How does a small protein grip a patch of nonpolar side chains bordered by charges? It has to cover the greasy surface without burying polar groups that have no partner. That is the problem posed by this site on ribosome hibernation promoting factor from Gammaproteobacteria.

Target sequence: MNINISGQNIEVTDALRELTMTKFEKITRHFDHITNVHVIFNAKKMEHTVEATLHVPGEEIFAKATEDDMYKALDEMINKLDRQVRKYKSKVTDHHRGEASHFGEASE

Starting 80-residue minibinder: QSEEEREQAQAQLALEIGATLMLEVERRKRRGLDGRLDEREARREIERTVRRRVPGRSAEEVLRRDPQARRVLDRLLRSQ

This is the structural model for those sequences.
């Protein structure tokens, strides 16, 4: 998995990069089908925004958080993203379960 | 302009201080600890960052003169 990190109005230091990669372990611990991740940090006045786009099979998953503390924003974004990944996993599992009963779509 | 450069440098230093503190929290969790940093431990991590980024200054000087850095420390201690 490649995590691409960029900053708007801030420099993404090695420490911030490492922290971000560490926080993503919450997700990668239970889901390994991520090919690419793009994370954007933005610091504008007193608003700190972190957003991420995950590339997974069949779609892109997006999460964004804005807080008055960049590290709080990062944690909130990760939590939102994790919830969306879990929802994606459930959708894919339910779809495969339906295909496993095989009334015909995937076997067709 | 020199004031703007100073403000940007302070903001960037505060950002790196926060990242370093959060990394130490995560390292502790990986070792099976609760991930908490007391004020003494947090100041030690800040001193390491300050020594690296702004040689010749101390964590105490930075925390006294940089409200963003102080805010980062205070939020860490409150959140634990």
């Amino acid at each position: 998995m490649n995590i691409n990190i960029s900053g708007q109005n801030i420099e993404v230091t090695d420490a911030l990069r490492e922290l971000t990669m560490t926080k993503f372990e919450k997700i990668t611990r239970h889901f390994d089908h991520i090919t690419n991740v793009h994370v954007i940090f933005n610091a504008k006045k007193m608003e700190h925004t972190v957003e991420a786009t995950l590339h997974v099979p069949g779609e892109e998953i997006f999460a964004k958080a804005t807080e008055d503390d960049m590290y709080k924003a990062l944690d909130e974004m990760i939590n939102k993203l994790d919830r969306q990944v879990r929802k994606y996993k459930s959708k894919v599992t339910d779809h495969h379960r339906g295909e496993a009963s095989h009334f015909g779509e995937a076997s067709e | 302009q020199s004031e703007e450069e100073r403000e940007q440098a302070q903001a960037q230093l505060a950002l790196e201080i926060g990242a370093t503190l959060m990394l130490e929290v995560e390292r502790r969790k990986r070792r099976g600890l609760d991930g908490r940093l007391d004020e003494r431990e947090a100041r030690r991590e800040i001193e390491r960052t300050v020594r690296r980024r702004v040689p010749g200054r101390s964590a105490e000087e930075v925390l006294r003169r940089d409200p963003q850095a102080r805010r980062v420390l205070d939020r860490l201690l409150r959140s634990q």

The binder's first helix lays L15, A19, M22 and L23 across target I10, A15, L16, L19, M70 and Y71, while E26, R30 and the fourth helix's R75 form salt bridges. All binding effects here are estimated from computed structures, and none has been tested experimentally. Each variant is built from and compared with the reference, the best design so far. Residues belong to the binder unless marked as the target's.

## Variant 1: A14S, L23F

With A14S and L23F, the design is predicted to bind more weakly. In the first helix, A14 grazes target Y71 and L23 rests against target E18 and L19. The variant cannot be placed reliably, so crowding by the larger ring is only a possibility.

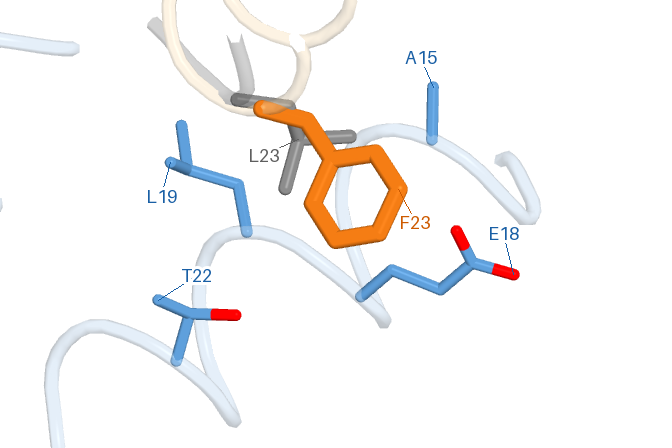
L23F is shown with the old side chain in gray, the new in orange, and target A15, E18, L19 and T22 in blue. These views use one predicted model apiece and draw its polar contacts as dashes; the text follows the consensus of the predictions, so the two can differ.

## Variant 2: Q12K, R53H

Q12K and R53H are predicted to be tolerated, without improving on the reference. Position 12 trades a hydrogen bond to the backbone of target E11 for a salt bridge with its side chain, plausibly an even exchange. On the second helix, H53 loses arginine's faint contacts.

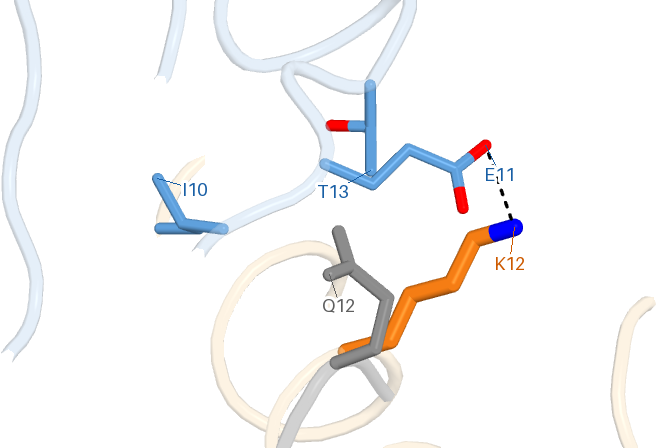
Q12K beside target I10, E11 and T13.

## Variant 3: A11M, L15I

The pairing of A11M and L15I is superior by the score and becomes the reference. Where alanine has no stable contact, M11 reaches target strand residues A43 and H48. I15 keeps target I10 and M70, although positions 15 and 19 lose their backbone hydrogen bonds to target Y71. The added packing may outweigh those losses.

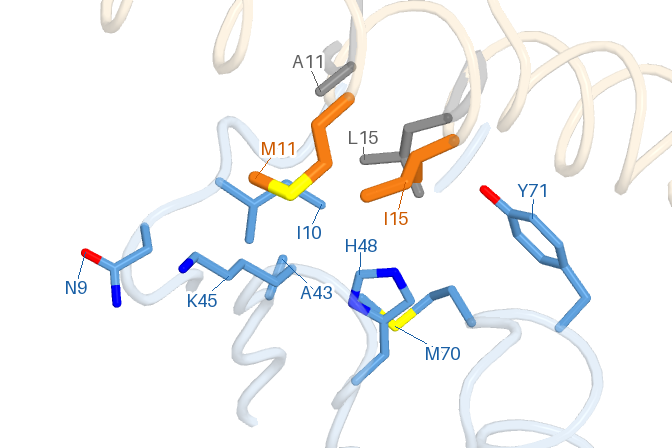
L15I and A11M among target I10, A43, H48, M70 and Y71.

## Variant 4: Q8M, Q68S

Q8M with Q68S leaves predicted binding about level, and the reference stands. Early in the first helix, packing against target N9 replaces a hydrogen bond to its backbone. On the fourth, S68 gives up only glancing contacts with target K45 and H48.

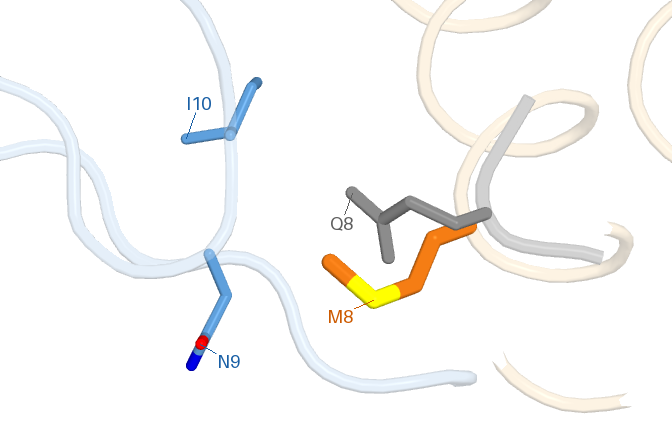
Q8M near target N9 and I10.

## Variant 5: G18Q, Q68F

G18Q and Q68F make the design far more likely to bind, by the model, and both carry forward. Glycine hardly reaches target Y71, whereas Q18 lies against it and hydrogen bonds to its backbone and to target D69. Glutamine's length and amide appear well suited to this polar edge. F68 also adds packing on target K45, so the credit cannot be assigned here.

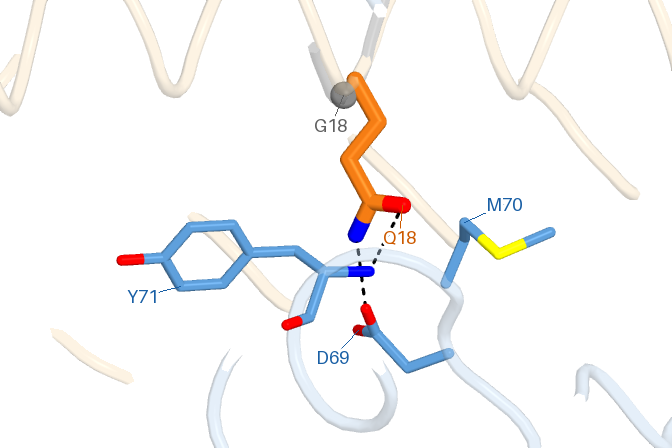
G18Q with target D69, M70 and Y71.

## Variant 6: M22L, L23M, E26V, R30H

Together, M22L, L23M, E26V and R30H are predicted to be severely damaging. In the reference, M22 and L23 cover target L19, while E26 and R30 pair with target K23 and E25. Removing those charges while reshaping the packing may be too much, but the new contacts are uncertain.

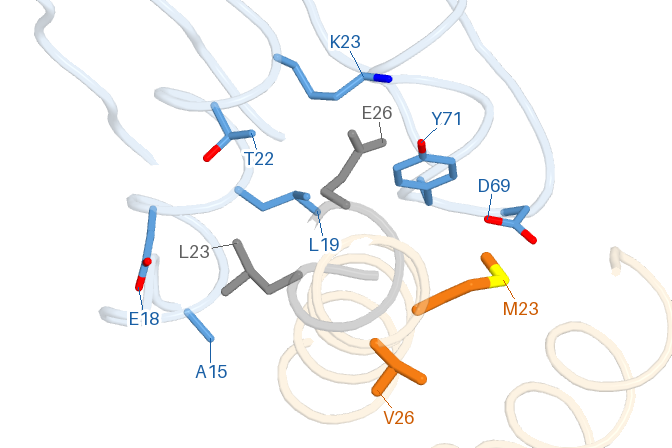
L23M and E26V, overlaid on the earlier design's pose, near target L19, T22, K23 and Y71.

## Variant 7: I15L, Q18A, L23R, L76F

The set I15L, Q18A, L23R and L76F is far inferior by the score, and yields no dependable binding geometry. Alanine cannot supply Q18's hydrogen bonds, and arginine brings charge to where L23 meets target A15, E18 and L19. Either could hurt, as could altering I15 beside target M70 or L76 away from the interface.

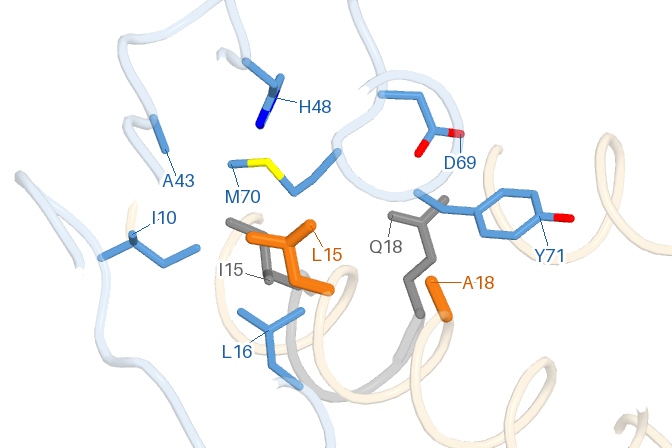
I15L and Q18A amid target I10, D69, M70 and Y71.

## Variant 8: M22Q, V72I

M22Q and V72I are neutral by the score and are not adopted. Q22 lies against target L19 and Y71 as methionine does, suggesting that a polar side chain of similar length can serve. Position 72 stays off the interface, and a new salt bridge between R27 and target E18 brings no evident gain.

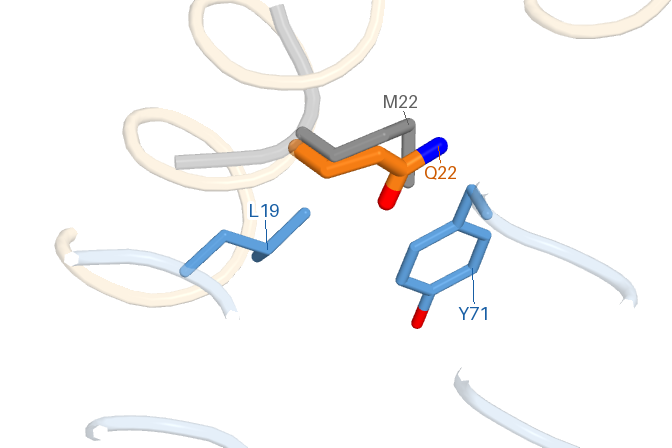
M22Q next to target L19 and Y71.

## Variant 9: T20V, M22Q, L33E, D66N

Carrying T20V, M22Q, L33E and D66N, the binder is predicted to bind more tightly, making this the reference. Position 20 still brushes target A15, position 22 still meets target L19 and Y71, and loop positions 33 and 66 have no lasting target contact. The contacts do not explain the gain.

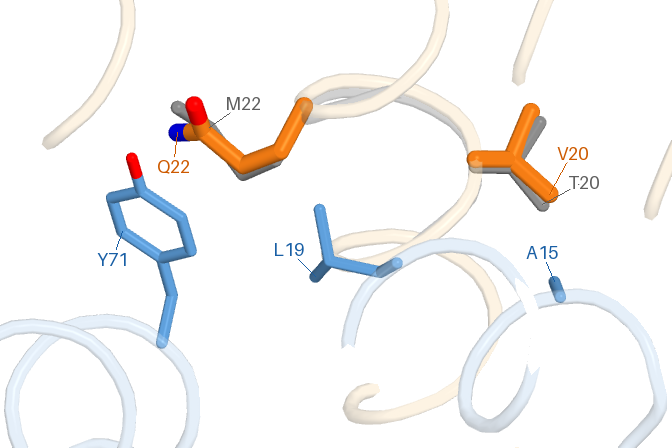
M22Q and T20V with target A15, L19 and Y71.

## Variant 10: Q22E, R75E

Q22E plus R75E makes binding much less likely, by the model. E75 forfeits arginine's salt bridges to target D68 and D69, and E22 keeps target L19 but loses Y71. Repulsion from the aspartates and the cost of burying a carboxylate are both plausible causes.

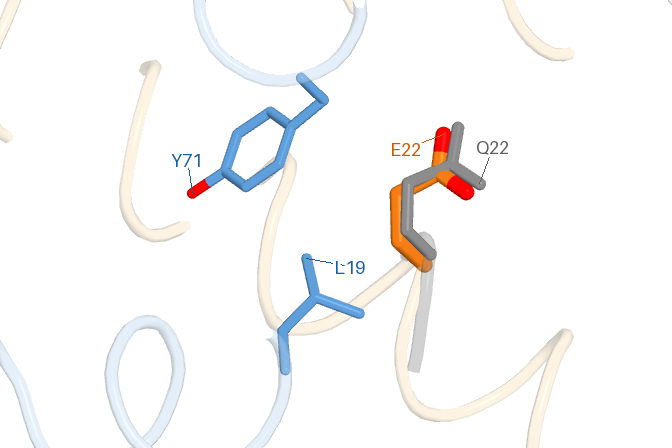
Q22E beside target L19 and Y71.

## Variant 11: Q18G, F68Q

The reversions Q18G and F68Q are predicted to be damaging. Glycine loses the hydrogen bonds to target D69 and Y71, while position 68 only skims the target before and after. That points toward Q18 as the larger contributor, and a new hydrogen bond from E16 to target T13 does not compensate.

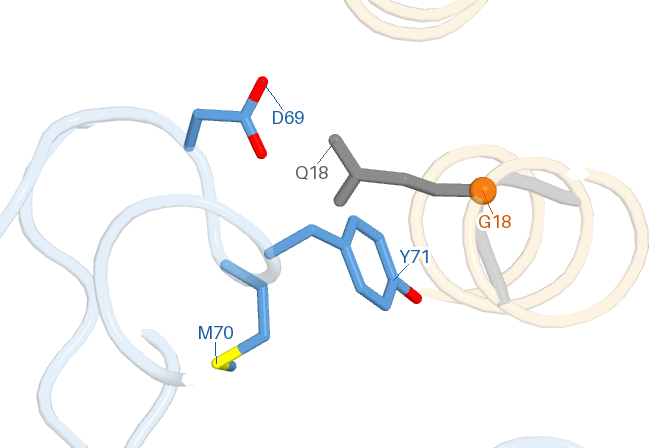
Q18G near target D69, M70 and Y71.

## Variant 12: R30Q, R71F

R30Q and R71F are predicted to be tolerated, leaving the reference in place. Q30 swaps a salt bridge with target E25 for a hydrogen bond and removes a positive charge near target R29. On the fourth helix, F71 replaces polar bonds to target D68 with packing on target M46 and D68. Gains and losses may cancel.

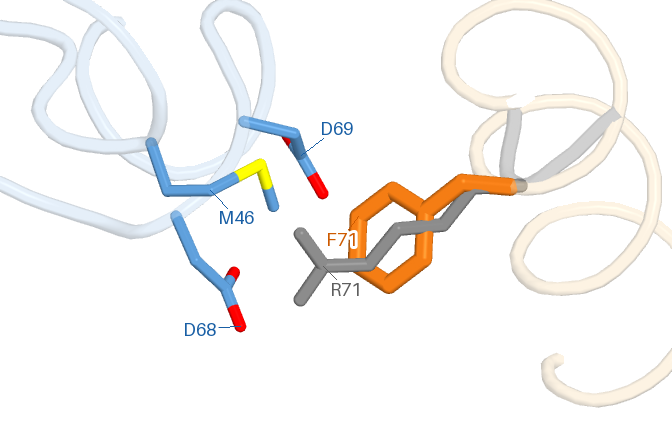
R71F alongside target M46, D68 and D69.

## Variant 13: E7D, F68L

By the model, E7D with F68L is about as likely to bind as the reference, which stays. The shorter acid still pairs with target K45, and L68, like phenylalanine here, makes only light contact.

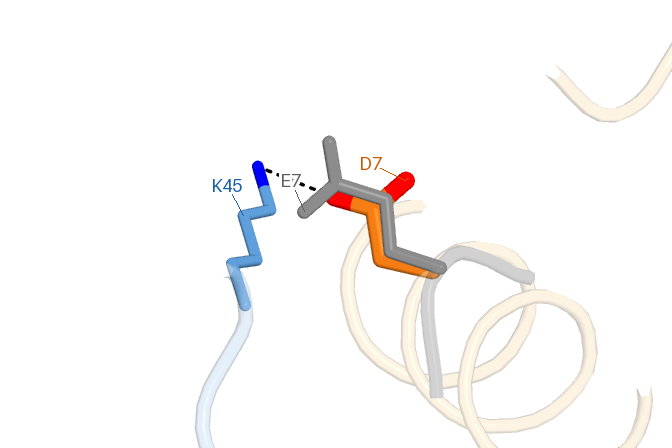
E7D and target K45.

## Variant 14: Q18A, Q22Y

Weaker binding is predicted for Q18A with Q22Y. The tyrosine retains contact with target L19 and Y71, but alanine surrenders the hydrogen bonds to target D69 and Y71. Losing the amide at 18 seems the likelier cause.

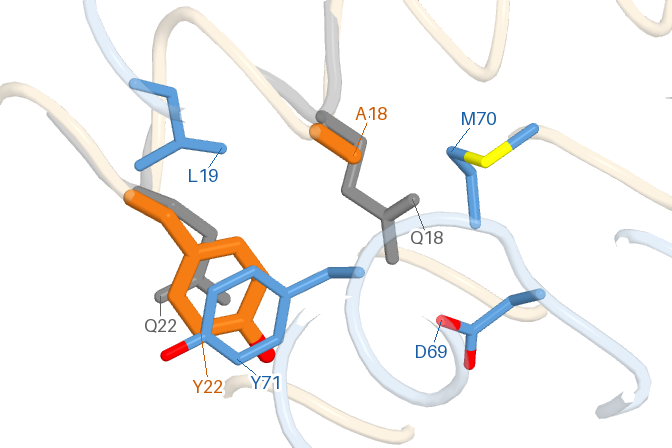
Q22Y and Q18A among target L19, D69, M70 and Y71.

## Variant 15: E16M, R30L, F68N, R71A

Combining E16M, R30L, F68N and R71A is inferior by the score. M16 preserves packing on target T13, and N68 loses only a marginal contact. The salt bridges from R30 to target E25 and from R71 and R75 to target D68 all disappear, probably at a cost because the new side chains offer little in return.

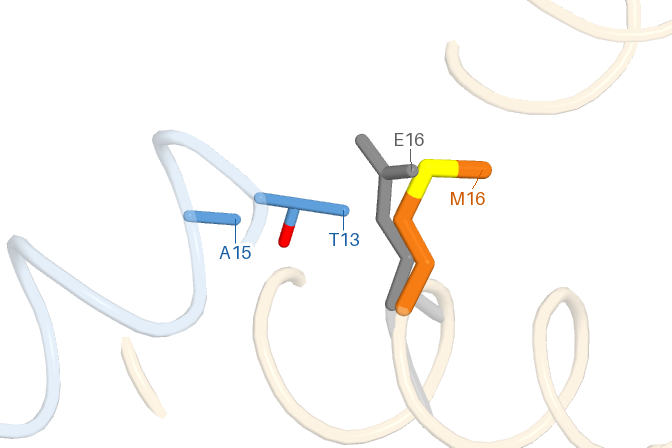
E16M near target T13 and A15.

## Variant 16: E16Q, Q22N

With E16Q and Q22N, the design is predicted to bind much more weakly. Yet Q16 adds a hydrogen bond to target T13, and N22 still touches target L19 and Y71. The shorter asparagine might fit less snugly, but the contacts leave so large a drop unexplained.

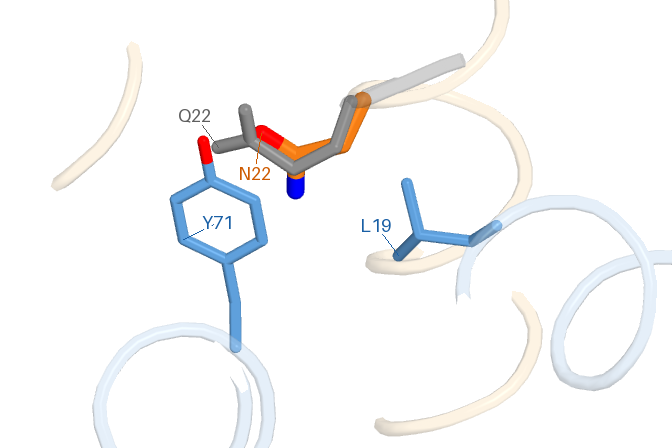
Q22N with target L19 and Y71.

## Variant 17: I15T, A19K, R53K, R75I

The substitutions I15T, A19K, R53K and R75I are predicted to be highly damaging, and no trustworthy complex emerges. Lysine may not fit where A19 nestles against target A15 and L16, and threonine offers target I10 and M70 less nonpolar surface. I75 cannot form salt bridges, though K53 retains the charge that pairs with target E11.

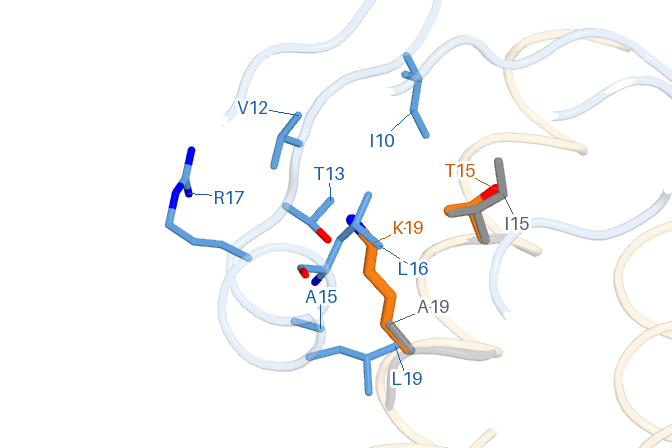
I15T and A19K, superimposed on the earlier design's pose, near target I10, A15 and L16.

## Variant 18: M11L, R53Y

M11L and R53Y make little predicted difference and are not kept. L11 holds target A43 and K44 but not H48, and Y53 drops the salt bridge to target E11. Contacts gained by Q12, E16 and Q18 may offset this.

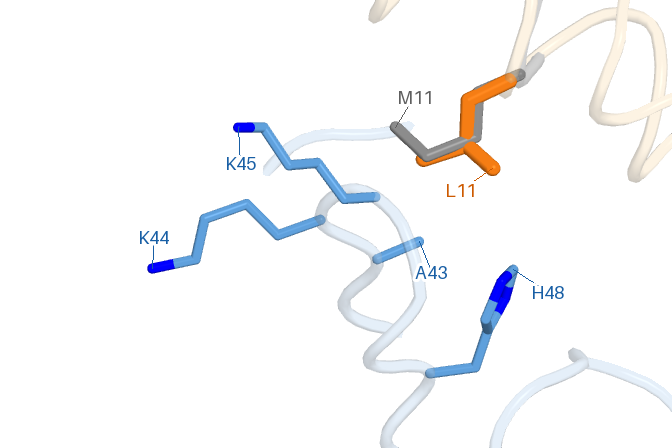
M11L beside target A43, K44, K45 and H48.

## Variant 19: I15L, Q18G

Restoring starting residues through I15L and Q18G makes binding less likely, by the model. L15 adds target L16 and Y71 to its contacts, and the backbones of L15 and A19 again hydrogen bond to that tyrosine. These gains apparently cannot replace Q18's hydrogen bonds and packing.

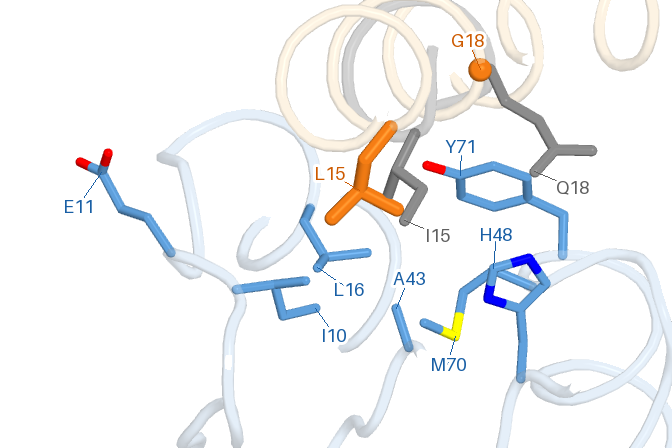
I15L and Q18G amid target I10, L16, M70 and Y71.

## What the target wants

The best design is variant 9, far superior to the start by the score and with a confidently modeled interface. It carries A11M, L15I, G18Q, T20V, M22Q, L33E, D66N and Q68F.

Final sequence: QSEEEREQAQMQLAIEIQAVLQLEVERRKRRGEDGRLDEREARREIERTVRRRVPGRSAEEVLRRNPFARRVLDRLLRSQ

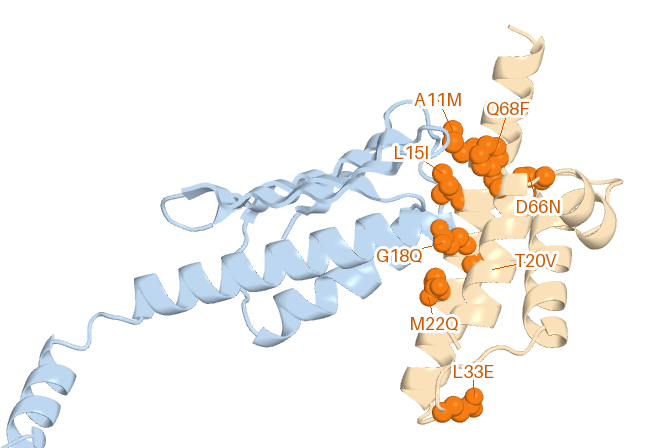
The final complex, with the target pale blue, the binder pale orange and side chains that differ from the start as orange spheres.

The predictions favor a first helix with a largely nonpolar face: methionine or leucine at 11, isoleucine at 15, a small alanine at 19 and leucine at 23. Methionine or glutamine suits 22. Glutamine is favored at 18, where it bonds to target D69 and Y71; every variant that removes it fares worse, though always alongside other substitutions.

Around that face, the predictions favor an acid at 7 for target K45, arginine at 75 for target D68 and D69, and side chains at 30 and 71 that still engage target E25 and D68. Positions 53 and 68 look more forgiving. Judging from combined substitutions, the things to avoid are bulk at 19, an aromatic or positive residue at 23, shortened side chains at 18 or 22, and acids at 22 and 75.